A nanobody against maestro heat-like repeat-containing protein family member 7

Target, the galliform protein or possibly one domain of it: MDAVLWYKKGNIKETVHSVLLPLLFHMSDETPSVAQASGEALVACAKFLKWKELKQRAREEYIAAIRRCLLHQDKRTVEGYLWQSLPYLKDSQTSIRCEAVTFISEPNPRVPLWALPWQQ

Starting nanobody: QVQLVESGGGLVQAGGSLRLSCTASGYTSGLFLRAWYRQAPGKERELVAAIIDDGDKVYADSVKGRFTISRDNTKNTVSLQMDSLKPEDTAVYYCNAVRRDEERRRIYAFWGQGTQVTVSS

The site was largely helical. Nanobody CDR3 lay over target L82, W83, L86 and I104, while CDR1, CDR2 and the framework covered target L89, C98, V101 and S105. At the margins, target E79, K90, R68 and Y62 offered polar partners. Numbering runs sequentially along each chain, without an antibody scheme, and every swap was made in the nanobody. All structures and binding effects here were computed, not measured.

1. I107V shortened a CDR3 side chain that lay against target L82, W83 and L86. With this swap, predicted association deteriorated. Valine reached the same residues, and nanobody R106 gained contact with target E79, but the smaller side chain probably filled the hydrophobic patch less completely.

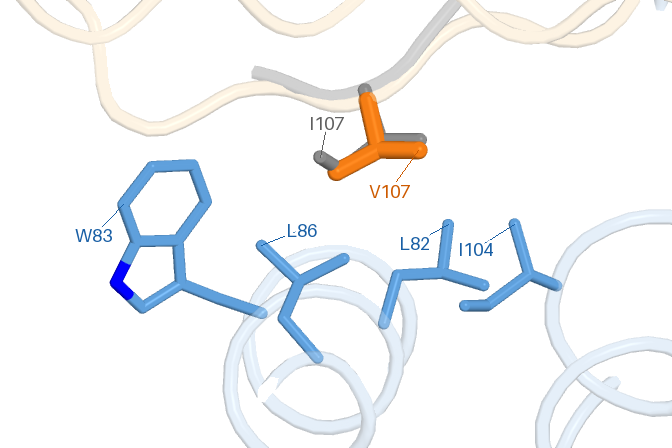
I107V beside target L82, W83, L86 and I104, with the old side chain gray, the new one orange and target residues blue. In every panel, a dashed line is a polar contact in that particular model; the description keeps to bonds found in a majority of the models.

2. F32Q, R100N and F110L were made together. F32 in CDR1 had rested on target L86 and L89, R100 on target W83, and F110 had no stable partner. The mutant was predicted to bind far more weakly than the parent sequence. Q32 kept L86 but lost L89, N100 stayed on W83, and L110 grazed target A115. Contacts with target Y62, R97 and C98 were lost elsewhere. A polar amide plausibly suited the leucines less than an aromatic ring, though no swap could be singled out.

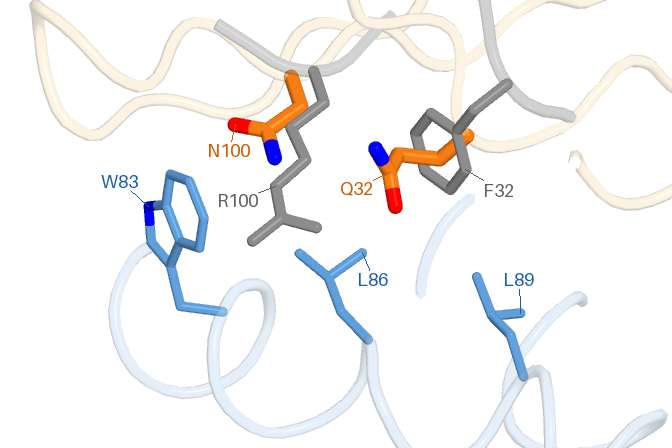
F32Q and R100N with target W83, L86 and L89.

3. Y59N replaced a CDR2 tyrosine that only brushed target C98. Computed binding held steady, and the parent sequence was kept. Asparagine lightly touched target T94 and C98, suggesting a peripheral position where the ring contributed little.

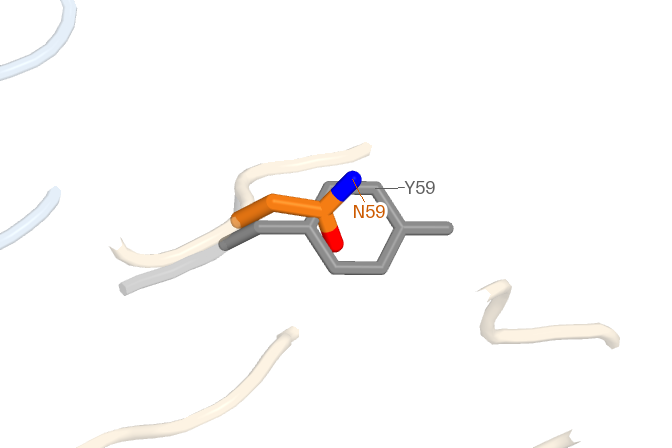
Y59N, with no target residue near enough to be drawn.

4. I107P put proline in place of the isoleucine on target L82, W83 and L86. The predicted verdict was an impaired binder. The pose shifted, and proline met L82, L86 and I104 but left W83. As with valine, reduced coverage of the patch was a likely cause, perhaps compounded by a constrained backbone.

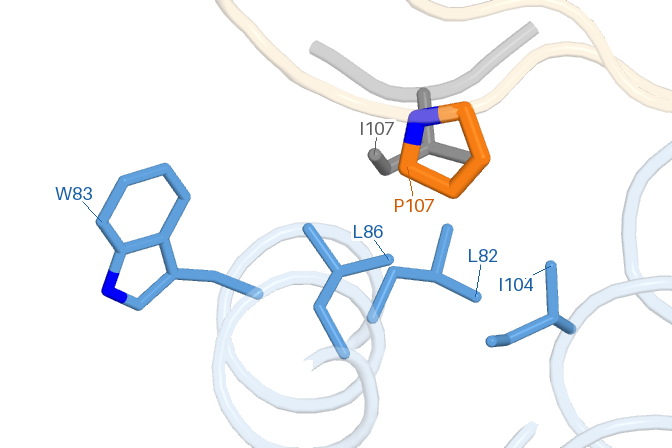
I107P with target L82, W83, L86 and I104.

5. R100Y exchanged the CDR3 arginine on target W83 for an aromatic residue. Modelled association worsened. Tyrosine still met W83, but nanobody I107 no longer did. Arginine's long, cationic side chain may have suited the indole ring better while leaving room for I107.

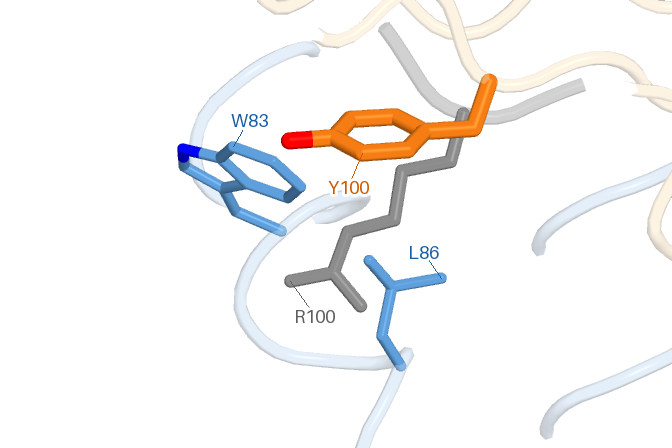
R100Y with target W83 and L86.

6. D54I replaced a CDR2 aspartate that formed a salt bridge with target K90. Mutant and parent sequence were predicted to bind about equally, and the swap was not retained. Isoleucine found no lasting partner; nanobody I52 gained target V101, while L33 lost target L89. The bridge appeared dispensable in this setting.

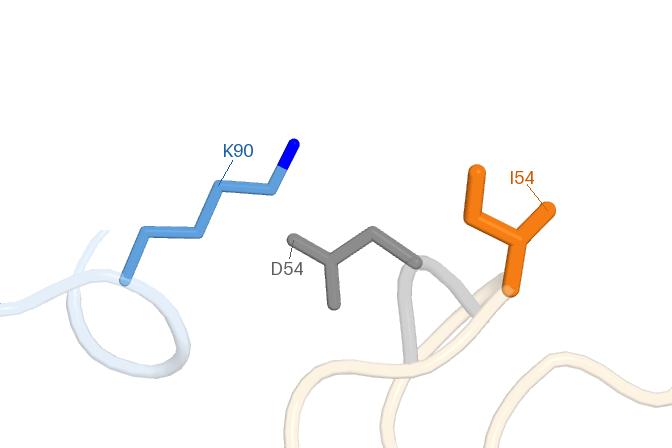
D54I with target K90.

7. A109L enlarged a CDR3 alanine that lay just within reach of target I104, S105 and W114. Predicted binding was lower. Leucine pressed against S105, while the hydrogen bond from framework E44 to target Y62 disappeared. The added bulk may have disturbed how the framework sat.

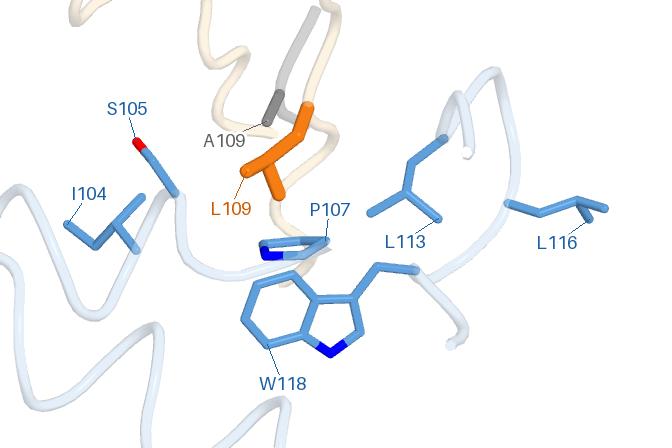
A109L with target I104, S105, P107, L113, L116 and W118.

8. A109F placed a ring at the same alanine, near target I104, S105 and W114. The prediction was of a severely impaired binder. Phenylalanine reached target L82 and I104, but nanobody E44, L47 and V58 lost their contacts with target Y62, C98 and R97, respectively. The larger side chain apparently bought local contact at the expense of the wider interface.

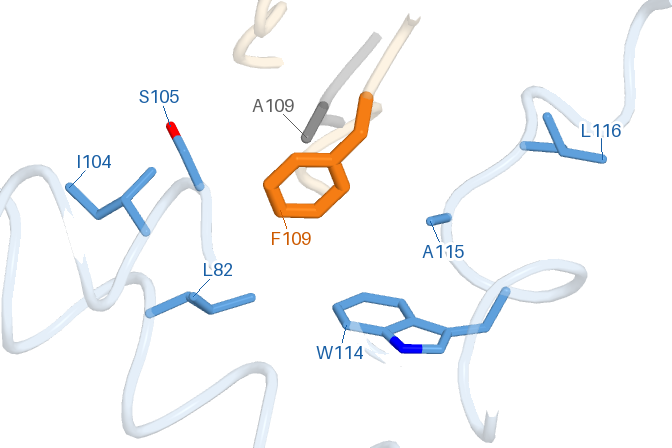
A109F with target L82, I104, S105, W114, A115 and L116.

9. A50Q changed a CDR2 alanine that sat against target V101. Predicted association deteriorated sharply. No reliable arrangement of the complex emerged, so new contacts could not be assigned. A long polar side chain probably had neither room nor a bonding partner against the valine.

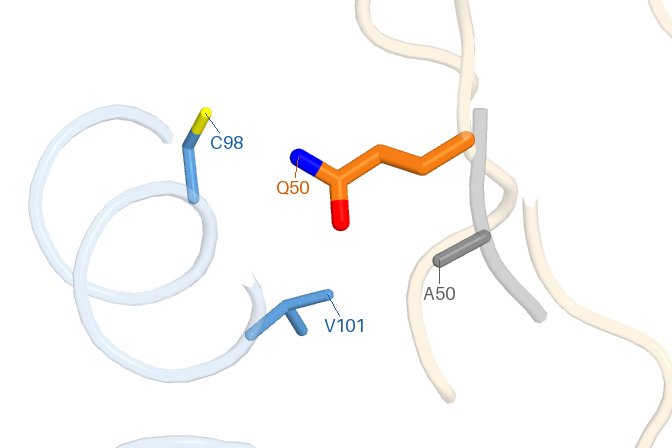
A50Q with target C98 and V101.

10. V98I, R100Y and A109F altered CDR3 residues that had, respectively, contacted target I104, contacted W83, and skirted I104, S105 and W114. The mutant was expected to bind much more weakly than the parent sequence. I98 kept I104, Y100 met W83 and L86, and F109 met I104 and W114, but nanobody F32, E44 and L47 lost contacts. R100Y and A109F had each been unfavorable alone, so the result said little about V98I.

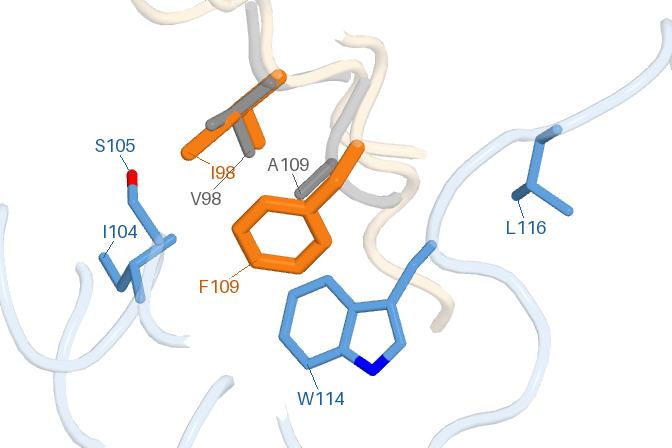
A109F and V98I with target I104, S105, W114 and L116.

11. D54N turned the aspartate paired with target K90 into its neutral amide. Computed binding fell. Asparagine only grazed K90, and nanobody L33 lost target L89. D54I had given up both the bridge and that L33 contact without penalty, so these losses did not explain the difference.

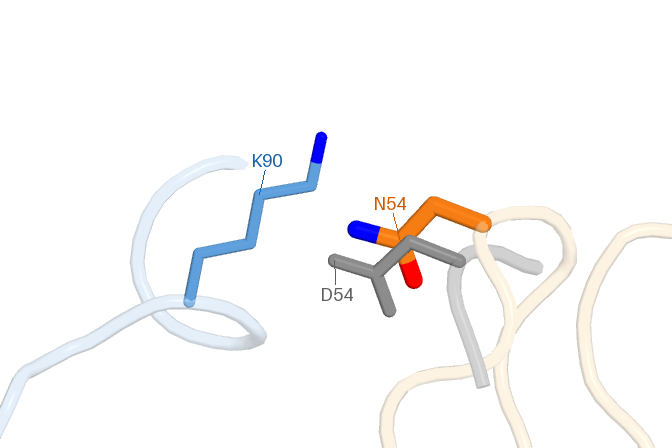
D54N with target K90.

12. V98P, D101I and I107Y were combined in CDR3. V98 had contacted target I104, D101 had brushed W83, and I107 had covered L82, W83 and L86. The modelled result was a greatly impaired binder. P98 and Y107 kept their predecessors' partners, and I101 had no persistent one. The contacts did not account for so large a decline, although backbone strain from proline or crowding by tyrosine was possible.

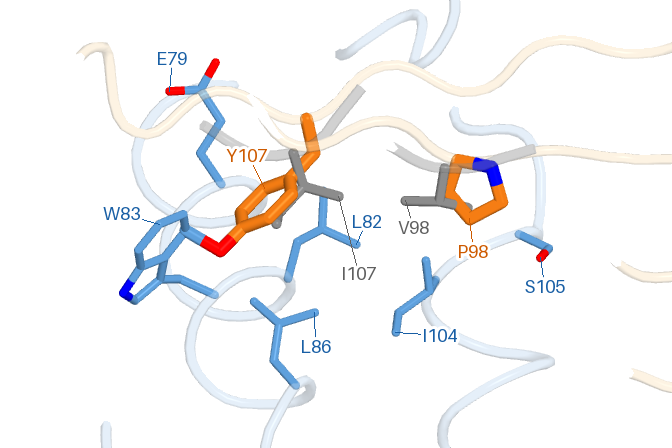
I107Y and V98P with target E79, L82, W83, L86, I104 and S105.

13. I52L moved the branch point of a CDR2 side chain that rested on target L89. Predicted association improved, and this mutant became the parent sequence. The pose shifted, leucine contacted both L89 and K90, and nanobody D56 gained a salt bridge with K90. Leucine's shape probably let CDR2 settle more closely around the lysine.

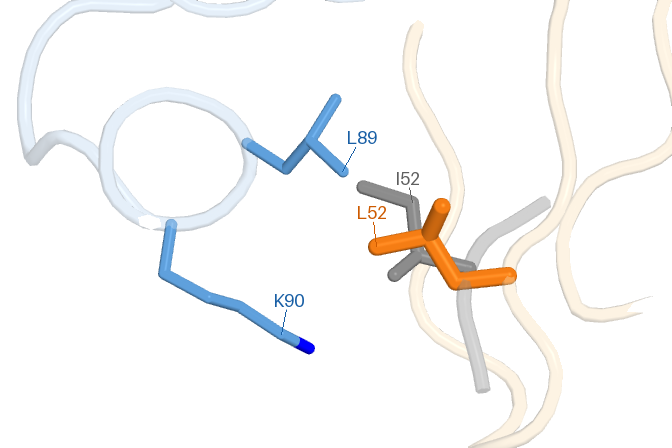
I52L with target L89 and K90.

14. D56E lengthened the CDR2 aspartate newly paired with target K90. Against the new parent sequence, the mutant was predicted to bind more weakly. Glutamate bridged to target R97 instead. With charge unchanged, reach seemed to matter, the shorter acid being better placed for K90.

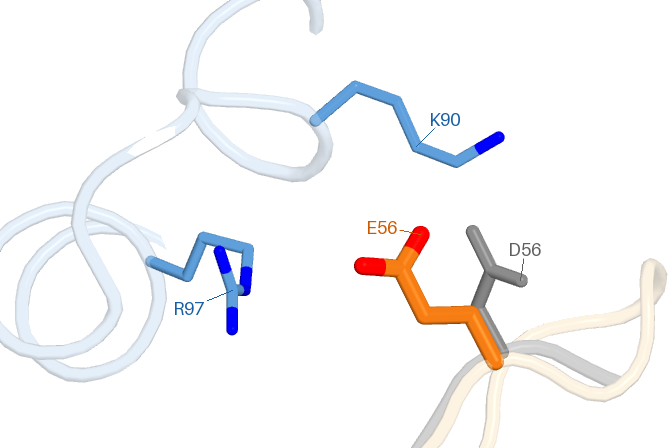
D56E with target K90 and R97.

15. N96K replaced an asparagine at the base of CDR3 that hydrogen-bonded to target S105. Computed binding was far lower. Lysine bonded to S105 and to the backbone of I104 and S105, but the pose shifted. Nanobody Q113 gained target W118, while E44, L47 and D56 lost their contacts with target Y62, C98 and K90. Accommodating the long side chain probably cost more than its hydrogen bonds returned.

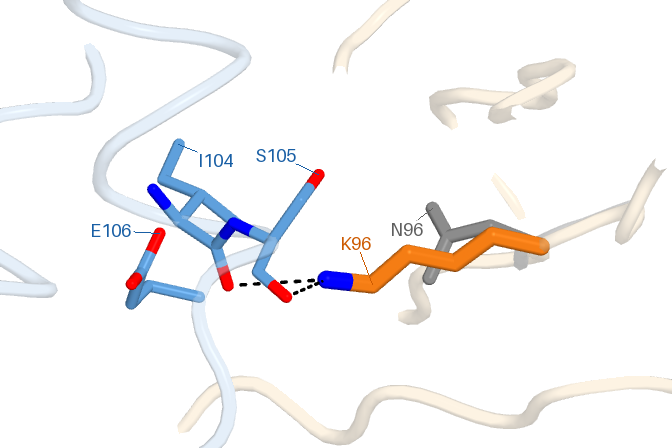
N96K with target I104, S105 and E106.

16. R100N, now alone, shortened the arginine lying on target W83. The predicted verdict was a weaker binder. Asparagine still touched W83, but nanobody E102 lost its hold on that ring. As with tyrosine, a neighbor's contact suffered, suggesting that arginine helped to organize CDR3 around the tryptophan.

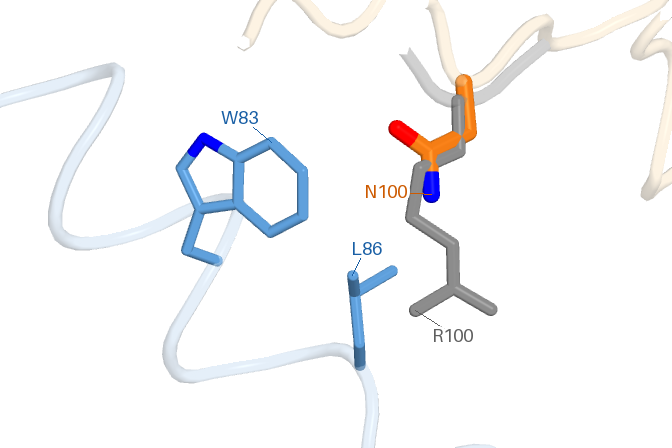
R100N with target W83 and L86.

17. D101N, Y108R and A109S were made together in CDR3. In the parent sequence, D101 grazed target W83, Y108 had no regular partner, and A109 lay against target S105. Predicted association improved, and all three swaps were kept. N101 and R108 remained marginal or unengaged, while S109 added a hydrogen bond to the S105 backbone. The backbone of nanobody I107 bonded to target E79, and R106 lost its salt bridge there. A small hydroxyl plausibly suited position 109, but its contribution was not isolated.

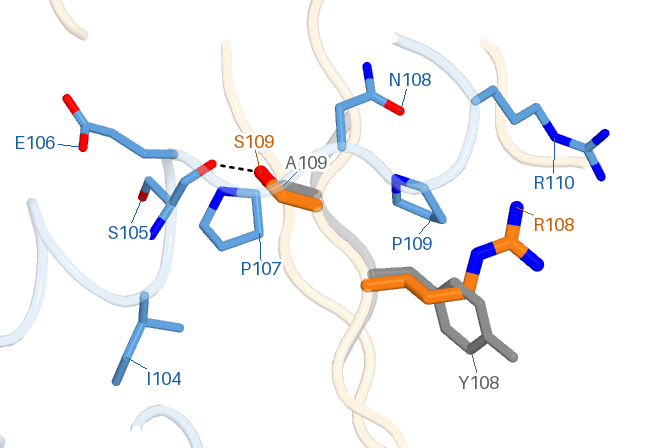
A109S and Y108R with target I104, S105, E106, P107, N108, P109 and R110.

The best design carried I52L, D101N, Y108R and A109S. Its modelled interface was confident, and it was predicted to bind far better than the starting nanobody.

Final sequence: QVQLVESGGGLVQAGGSLRLSCTASGYTSGLFLRAWYRQAPGKERELVAAILDDGDKVYADSVKGRFTISRDNTKNTVSLQMDSLKPEDTAVYYCNAVRRNEERRRIRSFWGQGTQVTVSS

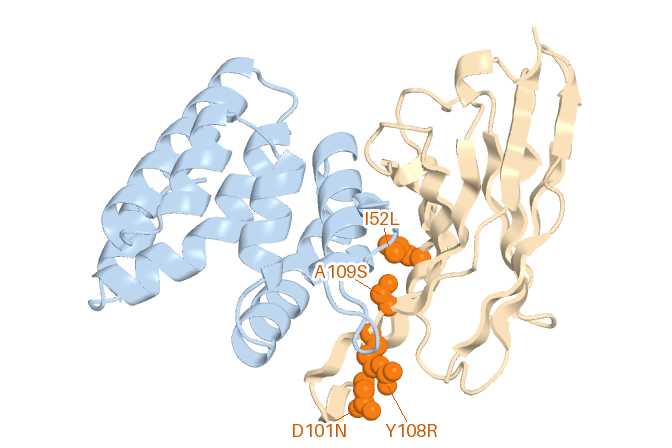
The final complex, with the target pale blue, the nanobody pale orange and side chains that differ from the start as orange spheres.

The predictions favored closely fitted side chains along the target's helices. Target L82, W83 and L86 were best served by isoleucine at nanobody position 107, with arginine at 100 on W83 and F32 retained against L86 and L89. Around target L89 and K90, leucine at 52 and aspartate at 56 were preferred, with aspartate kept at 54. Opposite target V101 and S105, the predictions favored compact residues: alanine at 50, asparagine at 96, and alanine or, in the final combination, serine at 109. Long or bulky side chains at these positions were best avoided. Several of the poorest mutants gained local contacts while losing those of framework E44 with target Y62 and L47 with target C98, so the favored designs kept that framework face seated.